User: The target is a single-stranded DNA-binding protein from Caulobacteraceae. The site spans a helix and neighbouring strands, and the binder is a 63-residue helical miniprotein.

Target sequence: MTANRVTLIGRLGTNPEFRTTNNGAKVATFRIATEERWKKDGERKSRTTWHTVETFMQGTVKFLEAYVQKGDLVEVTGILRYDEFEKGGVKQSRAKIAMSGPQHQLTVLQGSRSNGASQPDEPADRDFQPEIDEPVC

Starting binder: GSPEGQREFQEEFAEEDDEESSIVAELFRELRRRGLVTPENLEEVFRIFRRILRLLRELREAA

Predicted complex (target, then binder):
């Protein structure tokens, strides 16, 4: 028996991106931000983590294309996977959340304002997990 | 919970890749552009859109 289940609630940092694989399947990817908050010695602290989500589920791809945009608050369920690659002879890996089965769902909880107010900042060095390299396909 | 309308719409939206689903998607984009889709009404919007999709498909079948 094994288990791999991830649930995330967060805002999209970019519009979803779409591409077609060699066998004709459409793939959607997007990044969402989650935030941890706590208090230490009376001060409010926070940490933002960026996650990459990918799906080949065609109904979800269609919905993302039509109804989901930068700044939307969404709930995603999926599984944790790692893409592996090399840079300068060093093996690297990058996490992603894959939506690959009927139990995996995407739900929009809040739409962004049409003018983009109150959107999260795009990923930057600040509050960003250290990156070693971009994935190479 | 509160996202039941959206889940039902997603299931019906995904069932067919037809002109009616494209019309409904275009309508949603227009409402969002006009600021008529808000965090407060999102669930209701999807419930309405499910009904609109069904009506459009019924009109197609009646033609």
């Amino acid at each position: 028996m094994t288990a791999n289940r991830v649930t995330l609630i967060g805002r999209l940092g970019t519009n979803p991106e779409f591409r077609t694989t060699n066998n004709g399947a459409k793939v959607a990817t997007f990044r969402i931000a989650t935030e941890e908050r706590w208090k230490k010695d009376g001060e409010r602290k926070s940490r933002t983590t960026w996650h990459t989500v990918e799906t080949f589920m065609q109904g979800t791809v269609k919905f993302l294309e039509a109804y989901v945009q930068k700044g939307d608050l969404v709930e995603v369920t999926g599984i944790l996977r790692y893409d592996e690659f090399e840079k300068g002879g060093v093996k690297q890996s990058r996490a992603k959340i894959a939506m690959s089965g009927p139990q995996h769902q995407l739900t929009v909880l809040q739409g962004s304002r049409s003018n983009g107010a109150s959107q999260p900042d795009e990923p930057a060095d600040r509050d960003f997990q250290p990156e070693i390299d971009e994935p190479v396909c | 919970g509160s996202p039941e309308g959206q889940r039902e719409f997603q299931e019906e939206f995904a069932e067919e890749d037809d002109e009616e689903s494209s019309i409904v998607a275009e309508l949603f984009r227009e409402l969002r552009r006009r600021g008529l889709v808000t965090p407060e009404n999102l669930e209701e919007v999807f419930r309405i859109f499910r009904r609109i999709l069904r009506l459009l498909r019924e009109l197609r079948e009646a033609a």

How do they meet?

Expert: Binder phenylalanines gather around target Phe63 and Tyr67, glutamines hydrogen-bond to a target strand, and charged residues pair with target Lys62 and Asp72. All structures and outcomes here come from a prediction model, not from laboratory measurement.

User: The first candidate combines Ala14→Leu, Phe28→Met and Arg29→Tyr. Binder Ala14 touches target Gly59, Phe28 rests on target Tyr67, and Arg29 grazes target Ala66. What happens?

Expert: It ranks far lower than the start, with no reliable placement on the target. Leucine may crowd the target helix, but the three effects cannot be separated.

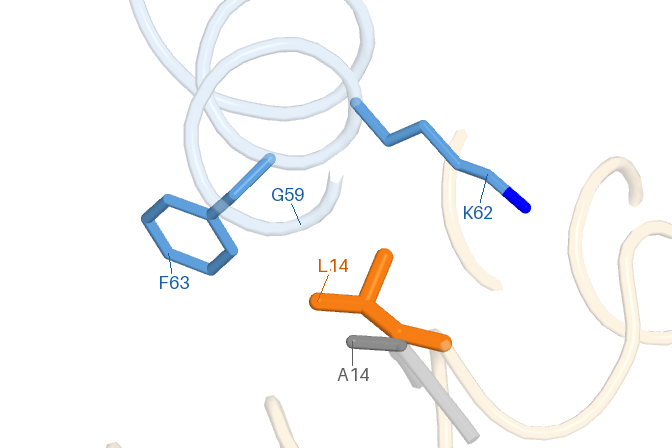
Ala14→Leu near target Gly59, Lys62 and Phe63, with the old side chain gray, the new one orange and target residues blue. Only one of the repeated predictions is pictured each time, with dashes for its possible hydrogen bonds; only those that persist from model to model count as bonds in the text.

User: What about Pro3→Gly, Arg7→Lys and Arg33→Lys? Binder Pro3 lies against target Thr107, Arg7 hydrogen-bonds to target Gln105, and Arg33 has no consistent partner.

Expert: The combination is predicted to be neutral, so the start remains the running best. Glycine only brushes Thr107, and binder Lys7 touches Gln105 without the hydrogen bond. These contacts may matter little, or opposing effects may cancel.

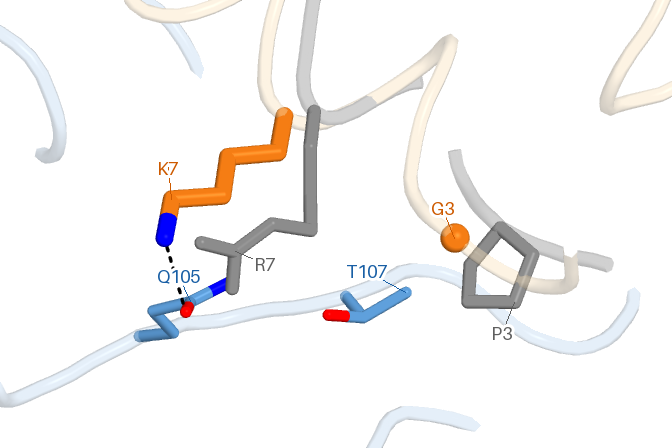
Arg7→Lys and Pro3→Gly beside target Gln105 and Thr107.

User: Binder loop residue Asp17 forms a salt bridge with target Lys62. How does Asp17→Thr fare?

Expert: The modelled interaction gets weaker, and the binder's position becomes uncertain. Threonine lacks the negative charge, which probably helps hold this version of the loop against the lysine.

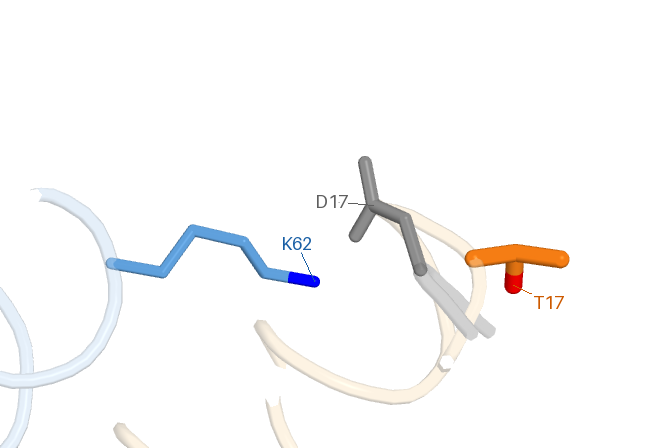
Asp17→Thr beside target Lys62.

User: And Ala25→Ile, where the binder's second helix meets target Tyr67?

Expert: That candidate is inferior by the score and has no dependable docking. A bulkier, branched side chain may not fit where alanine sits.

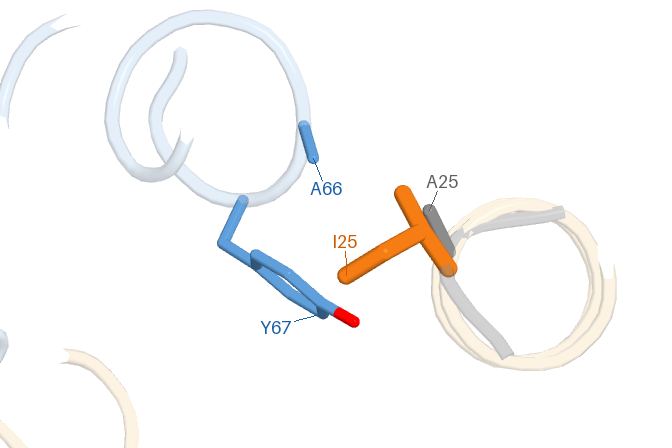
Ala25→Ile overlaid on the earlier pose, with target Ala66 and Tyr67.

User: Leu42, on the binder's third helix, contacts target Val108 and Leu109. What does Leu42→Arg do?

Expert: The predicted effect is negative, and no convincing complex emerges. Placing a charge against this hydrophobic patch is probably costly.

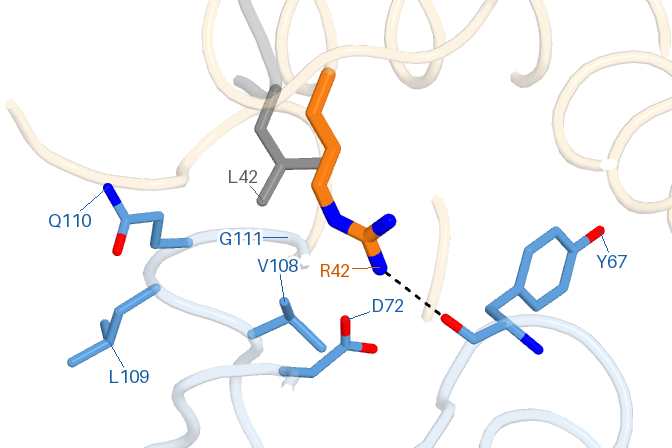
Leu42→Arg among target Tyr67, Asp72, Val108 and Leu109.

User: Phe28, on the binder's second helix, leans on target Tyr67. What about Phe28→Tyr?

Expert: It ranks higher and becomes the running best. Tyrosine keeps that contact, and binder Arg32 gains one with target Gly111. The hydroxyl has no identified partner, so a small shift in packing may be responsible.

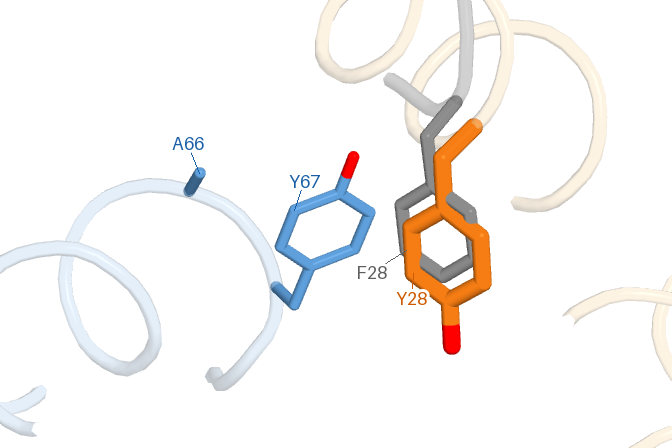
Phe28→Tyr beside target Ala66 and Tyr67.

User: Next come Phe9→Tyr, Phe13→Trp and Phe46→Tyr. All three binder rings touch target Phe63 and Tyr67, and Phe13 also reaches target Lys62 and Ala66.

Expert: Together they are predicted to be strongly deleterious, leaving no trustworthy pose. The aromatic cluster may lack room for larger or more polar rings, though this candidate isolates none of them.

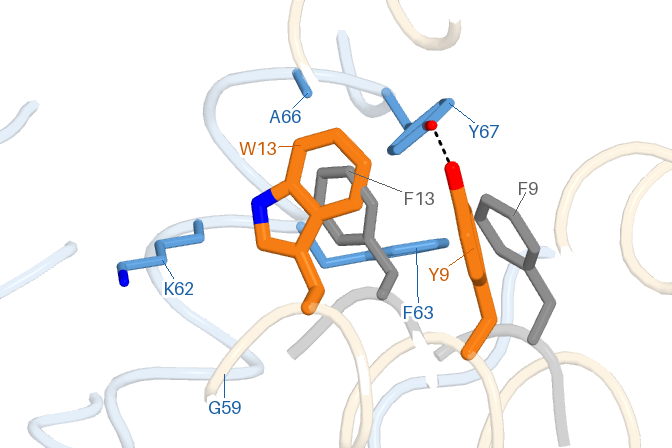
Phe13→Trp and Phe9→Tyr around target Lys62, Phe63, Ala66 and Tyr67.

User: Binder Tyr28 sits against target Tyr67. What follows from Tyr28→Leu?

Expert: The modelled interaction gets stronger, and leucine is carried forward. It still touches Tyr67, so a ring is unnecessary here. Binder Gln10 gains contact with target Gly59 and a hydrogen bond to target Thr60, while binder Phe9 and Phe13 lose Tyr67. The smaller side chain may let the helices settle differently.

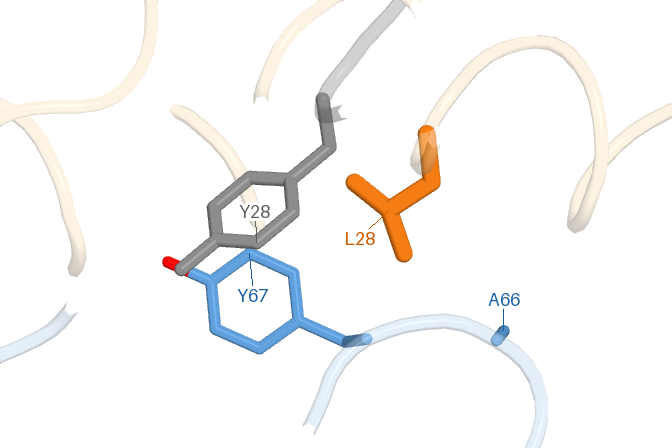
Tyr28→Leu next to target Ala66 and Tyr67.

User: Consider Arg7→Pro, Arg32→Ile and Phe46→His. Binder Arg7 touches target Gln105, and Phe46 meets target Phe63 and Tyr67. Binder Arg32 contacts target Gln69, hydrogen-bonds to the Tyr67 backbone and pairs with target Asp72.

Expert: This ranks far lower, and the binder cannot be placed reliably. Each substitution is suspect: proline disrupts helices, isoleucine cannot form a salt bridge, and histidine brings polarity into the aromatic cluster.

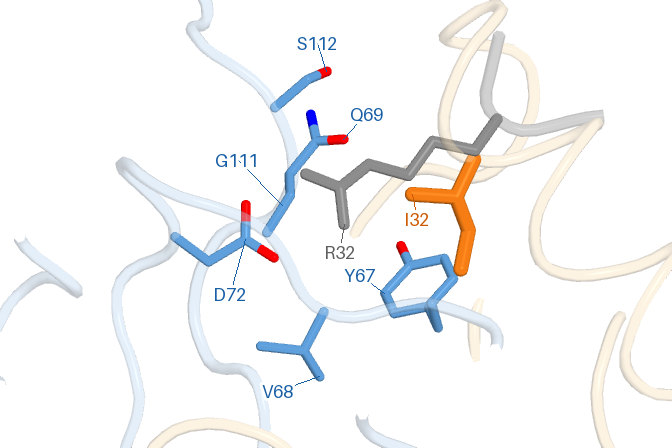
Arg32→Ile overlaid on the earlier pose, near target Tyr67, Gln69 and Asp72.

User: Gln10, on the binder's first helix, touches target Gly59 and Phe63 and hydrogen-bonds to target Thr60 and the Leu106 backbone. How about Gln10→His?

Expert: The predicted effect is strongly negative. Histidine touches Thr60 and Phe63 and bonds to the Gly59 backbone, but both original hydrogen bonds disappear. Binder Arg57 also approaches the similarly charged target Lys62. Glutamine's flexible amide seems to bridge the target's helix and strand in a way the ring cannot.

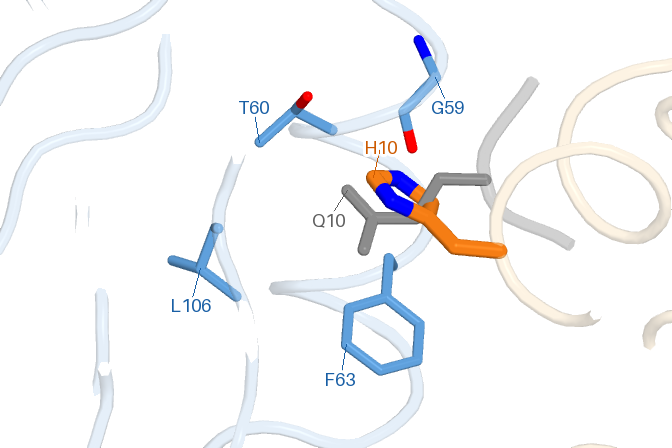
Gln10→His amid target Gly59, Thr60, Phe63 and Leu106.

User: What about Leu28→Met, at the binder's contact with target Tyr67?

Expert: It ranks lower, so leucine stays. Methionine reaches both target Ala66 and Tyr67, but binder Gln10 loses target Gly59, and binder Arg29 loses its bond to the target Glu65 backbone. The longer chain may unsettle neighbouring contacts.

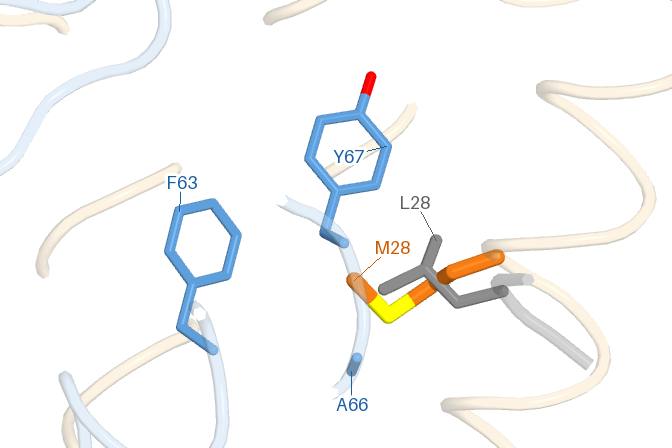
Leu28→Met with target Phe63, Ala66 and Tyr67.

User: Another candidate carries Arg7→Tyr, Glu16→Arg and Arg32→Phe. Binder Arg7 meets target Gln105, Glu16 bonds through its backbone to target Lys62, and Arg32 engages target Tyr67, Gln69 and Asp72.

Expert: The modelled interaction gets much weaker, with no settled arrangement. Losing the Asp72 salt bridge and adding positive charge near Lys62 are both plausible causes.

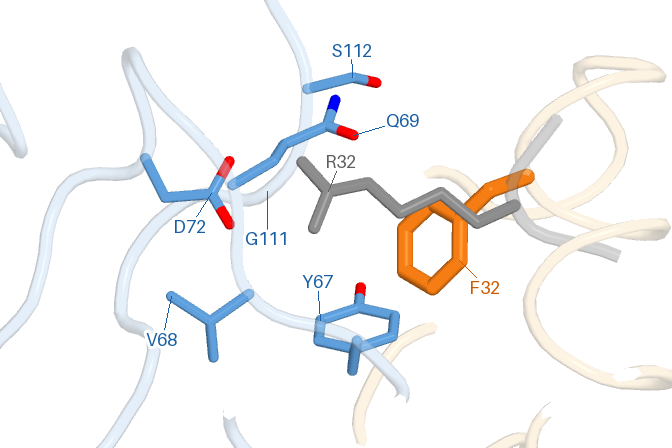
Arg32→Phe superimposed on the earlier pose, near target Tyr67, Gln69 and Asp72.

User: And Phe46→Tyr alone? That ring extends from the binder's third helix to target Phe63 and Tyr67.

Expert: It is far inferior by the score. Tyrosine makes no lasting target contact, binder Leu28 loses target Tyr67, and binder Leu42 loses target Val108. The hydroxyl probably cannot be accommodated in this nonpolar cluster.

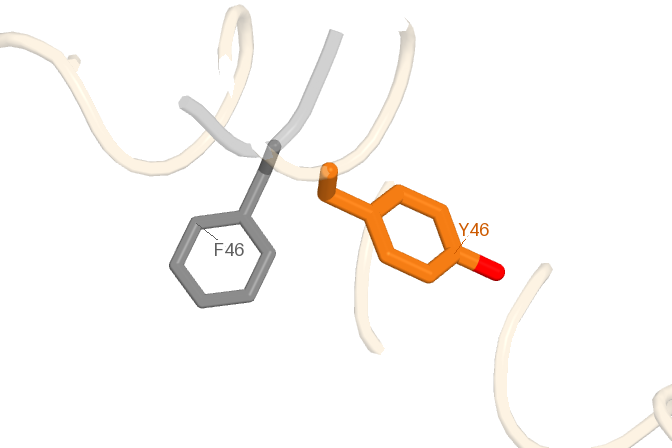
Phe46→Tyr with the old binder overlaid on the new pose and no target residue close enough to draw.

User: What does Pro3→Gly do by itself, where the binder's opening loop rests on target Thr107?

Expert: It is predicted to be beneficial and joins the running best. Glycine hardly reaches Thr107, but binder Gln6 gains target Phe63 and binder Pro39 gains target Gln110, while binder Gln10 loses its Thr60 bond. Flexibility may help, though these mixed changes do not clearly explain the gain. The earlier neutral result involved other substitutions and a different background.

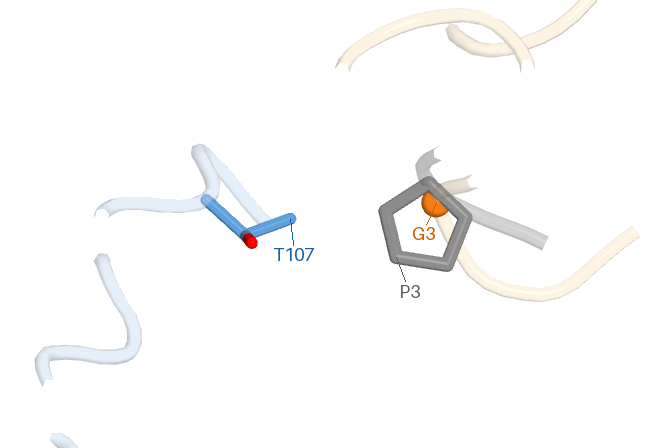
Pro3→Gly beside target Thr107.

User: How about Phe13→Leu, Glu16→Val and Asp17→Thr? Binder Phe13 touches target Lys62, Phe63 and Ala66. Its backbone and that of binder Glu16 bond to Lys62, which binder Asp17 now only grazes.

Expert: This candidate is superior by the score, and all three are kept. Both backbone bonds survive, leucine retains Lys62 and Phe63, and binder Gln10 regains target Gly59 and Thr60. No single substitution can take the credit. Asp17→Thr, unfavorable earlier, may be tolerated because its salt bridge is already gone.

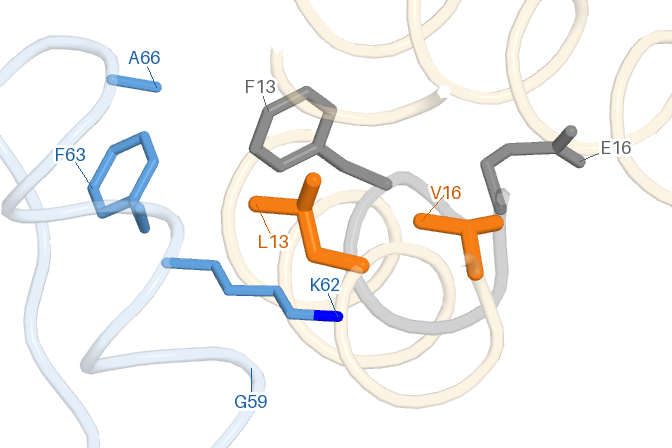
Phe13→Leu and Glu16→Val near target Gly59, Lys62, Phe63 and Ala66.

User: The binder's terminal Ala63 has no stable target contact. Does Ala63→Gln matter?

Expert: The ranking is essentially unchanged, so alanine stays. Glutamine finds no steady partner either, presumably because it lies outside the interface.

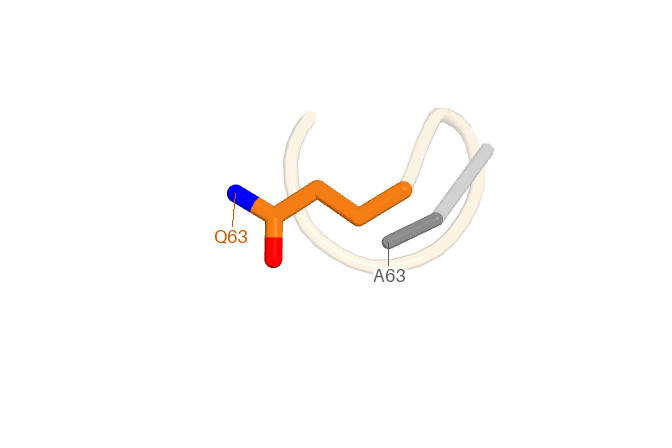
Ala63→Gln, with no target residue near enough to show.

User: Binder Gln6 touches target Phe63, Thr107 and Val108 and hydrogen-bonds to the Val108 backbone. What about Gln6→Glu?

Expert: The predicted effect is negative and large. Glutamate keeps those contacts, although binder Gln10 loses packing against target Gly59 and Thr60, and binder Arg29 loses its bond to target Ala66. The local contacts do not explain the drop; partly burying a charge might.

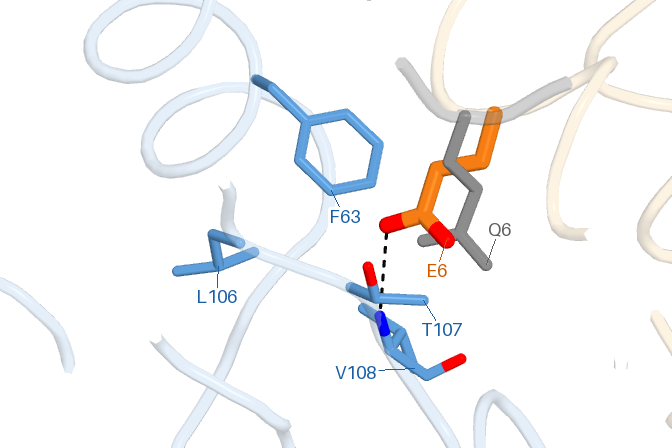
Gln6→Glu against target Phe63, Leu106, Thr107 and Val108.

User: Binder Arg29 lies on target Ala66 and hydrogen-bonds to the backbones of target Glu65 and Ala66. What happens with Arg29→Lys?

Expert: It is predicted to be neutral, and arginine remains. Lysine keeps the packing without the hydrogen bonds, suggesting that they contribute little.

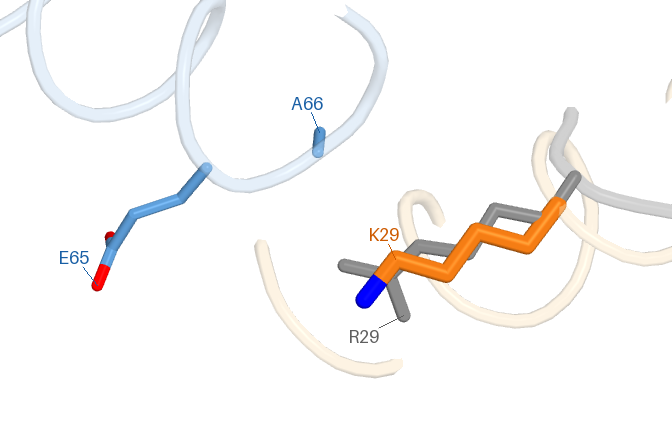
Arg29→Lys beside target Glu65 and Ala66.

User: Which design is best overall?

Expert: The one carrying Pro3→Gly, Phe13→Leu, Glu16→Val, Asp17→Thr and Phe28→Leu. It ranks far higher than the start, and its interface is predicted with confidence.

Its sequence: GSGEGQREFQEELAEVTDEESSIVAELLRELRRRGLVTPENLEEVFRIFRRILRLLRELREAA

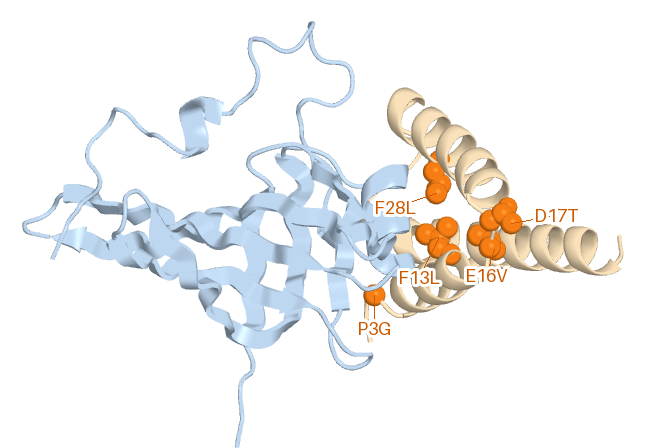
The final complex, with the target pale blue, the binder pale orange and side chains that differ from the start as orange spheres.

User: What does this target want from a binder?

Expert: The predictions favor hydrophobic packing around target Phe63, Tyr67 and Val108, supplied by binder Phe9, Leu13, Leu42 and Phe46. They also favor neutral amides at binder Gln6 and Gln10, which bond to the target strand's backbone. Binder Arg32 pairing with target Asp72 looks worth keeping, although no candidate changes it alone, as do the backbone bonds to target Lys62.

Elsewhere on the binder, the preferred options among those tried are glycine at position 3, alanine at 25 and leucine at 28, even though Leu28 is not among the final design's direct contacts. The predictions argue against glutamate at 6, histidine at 10, branched bulk at 25, a positive charge at 42 and a hydroxyl on the ring at 46.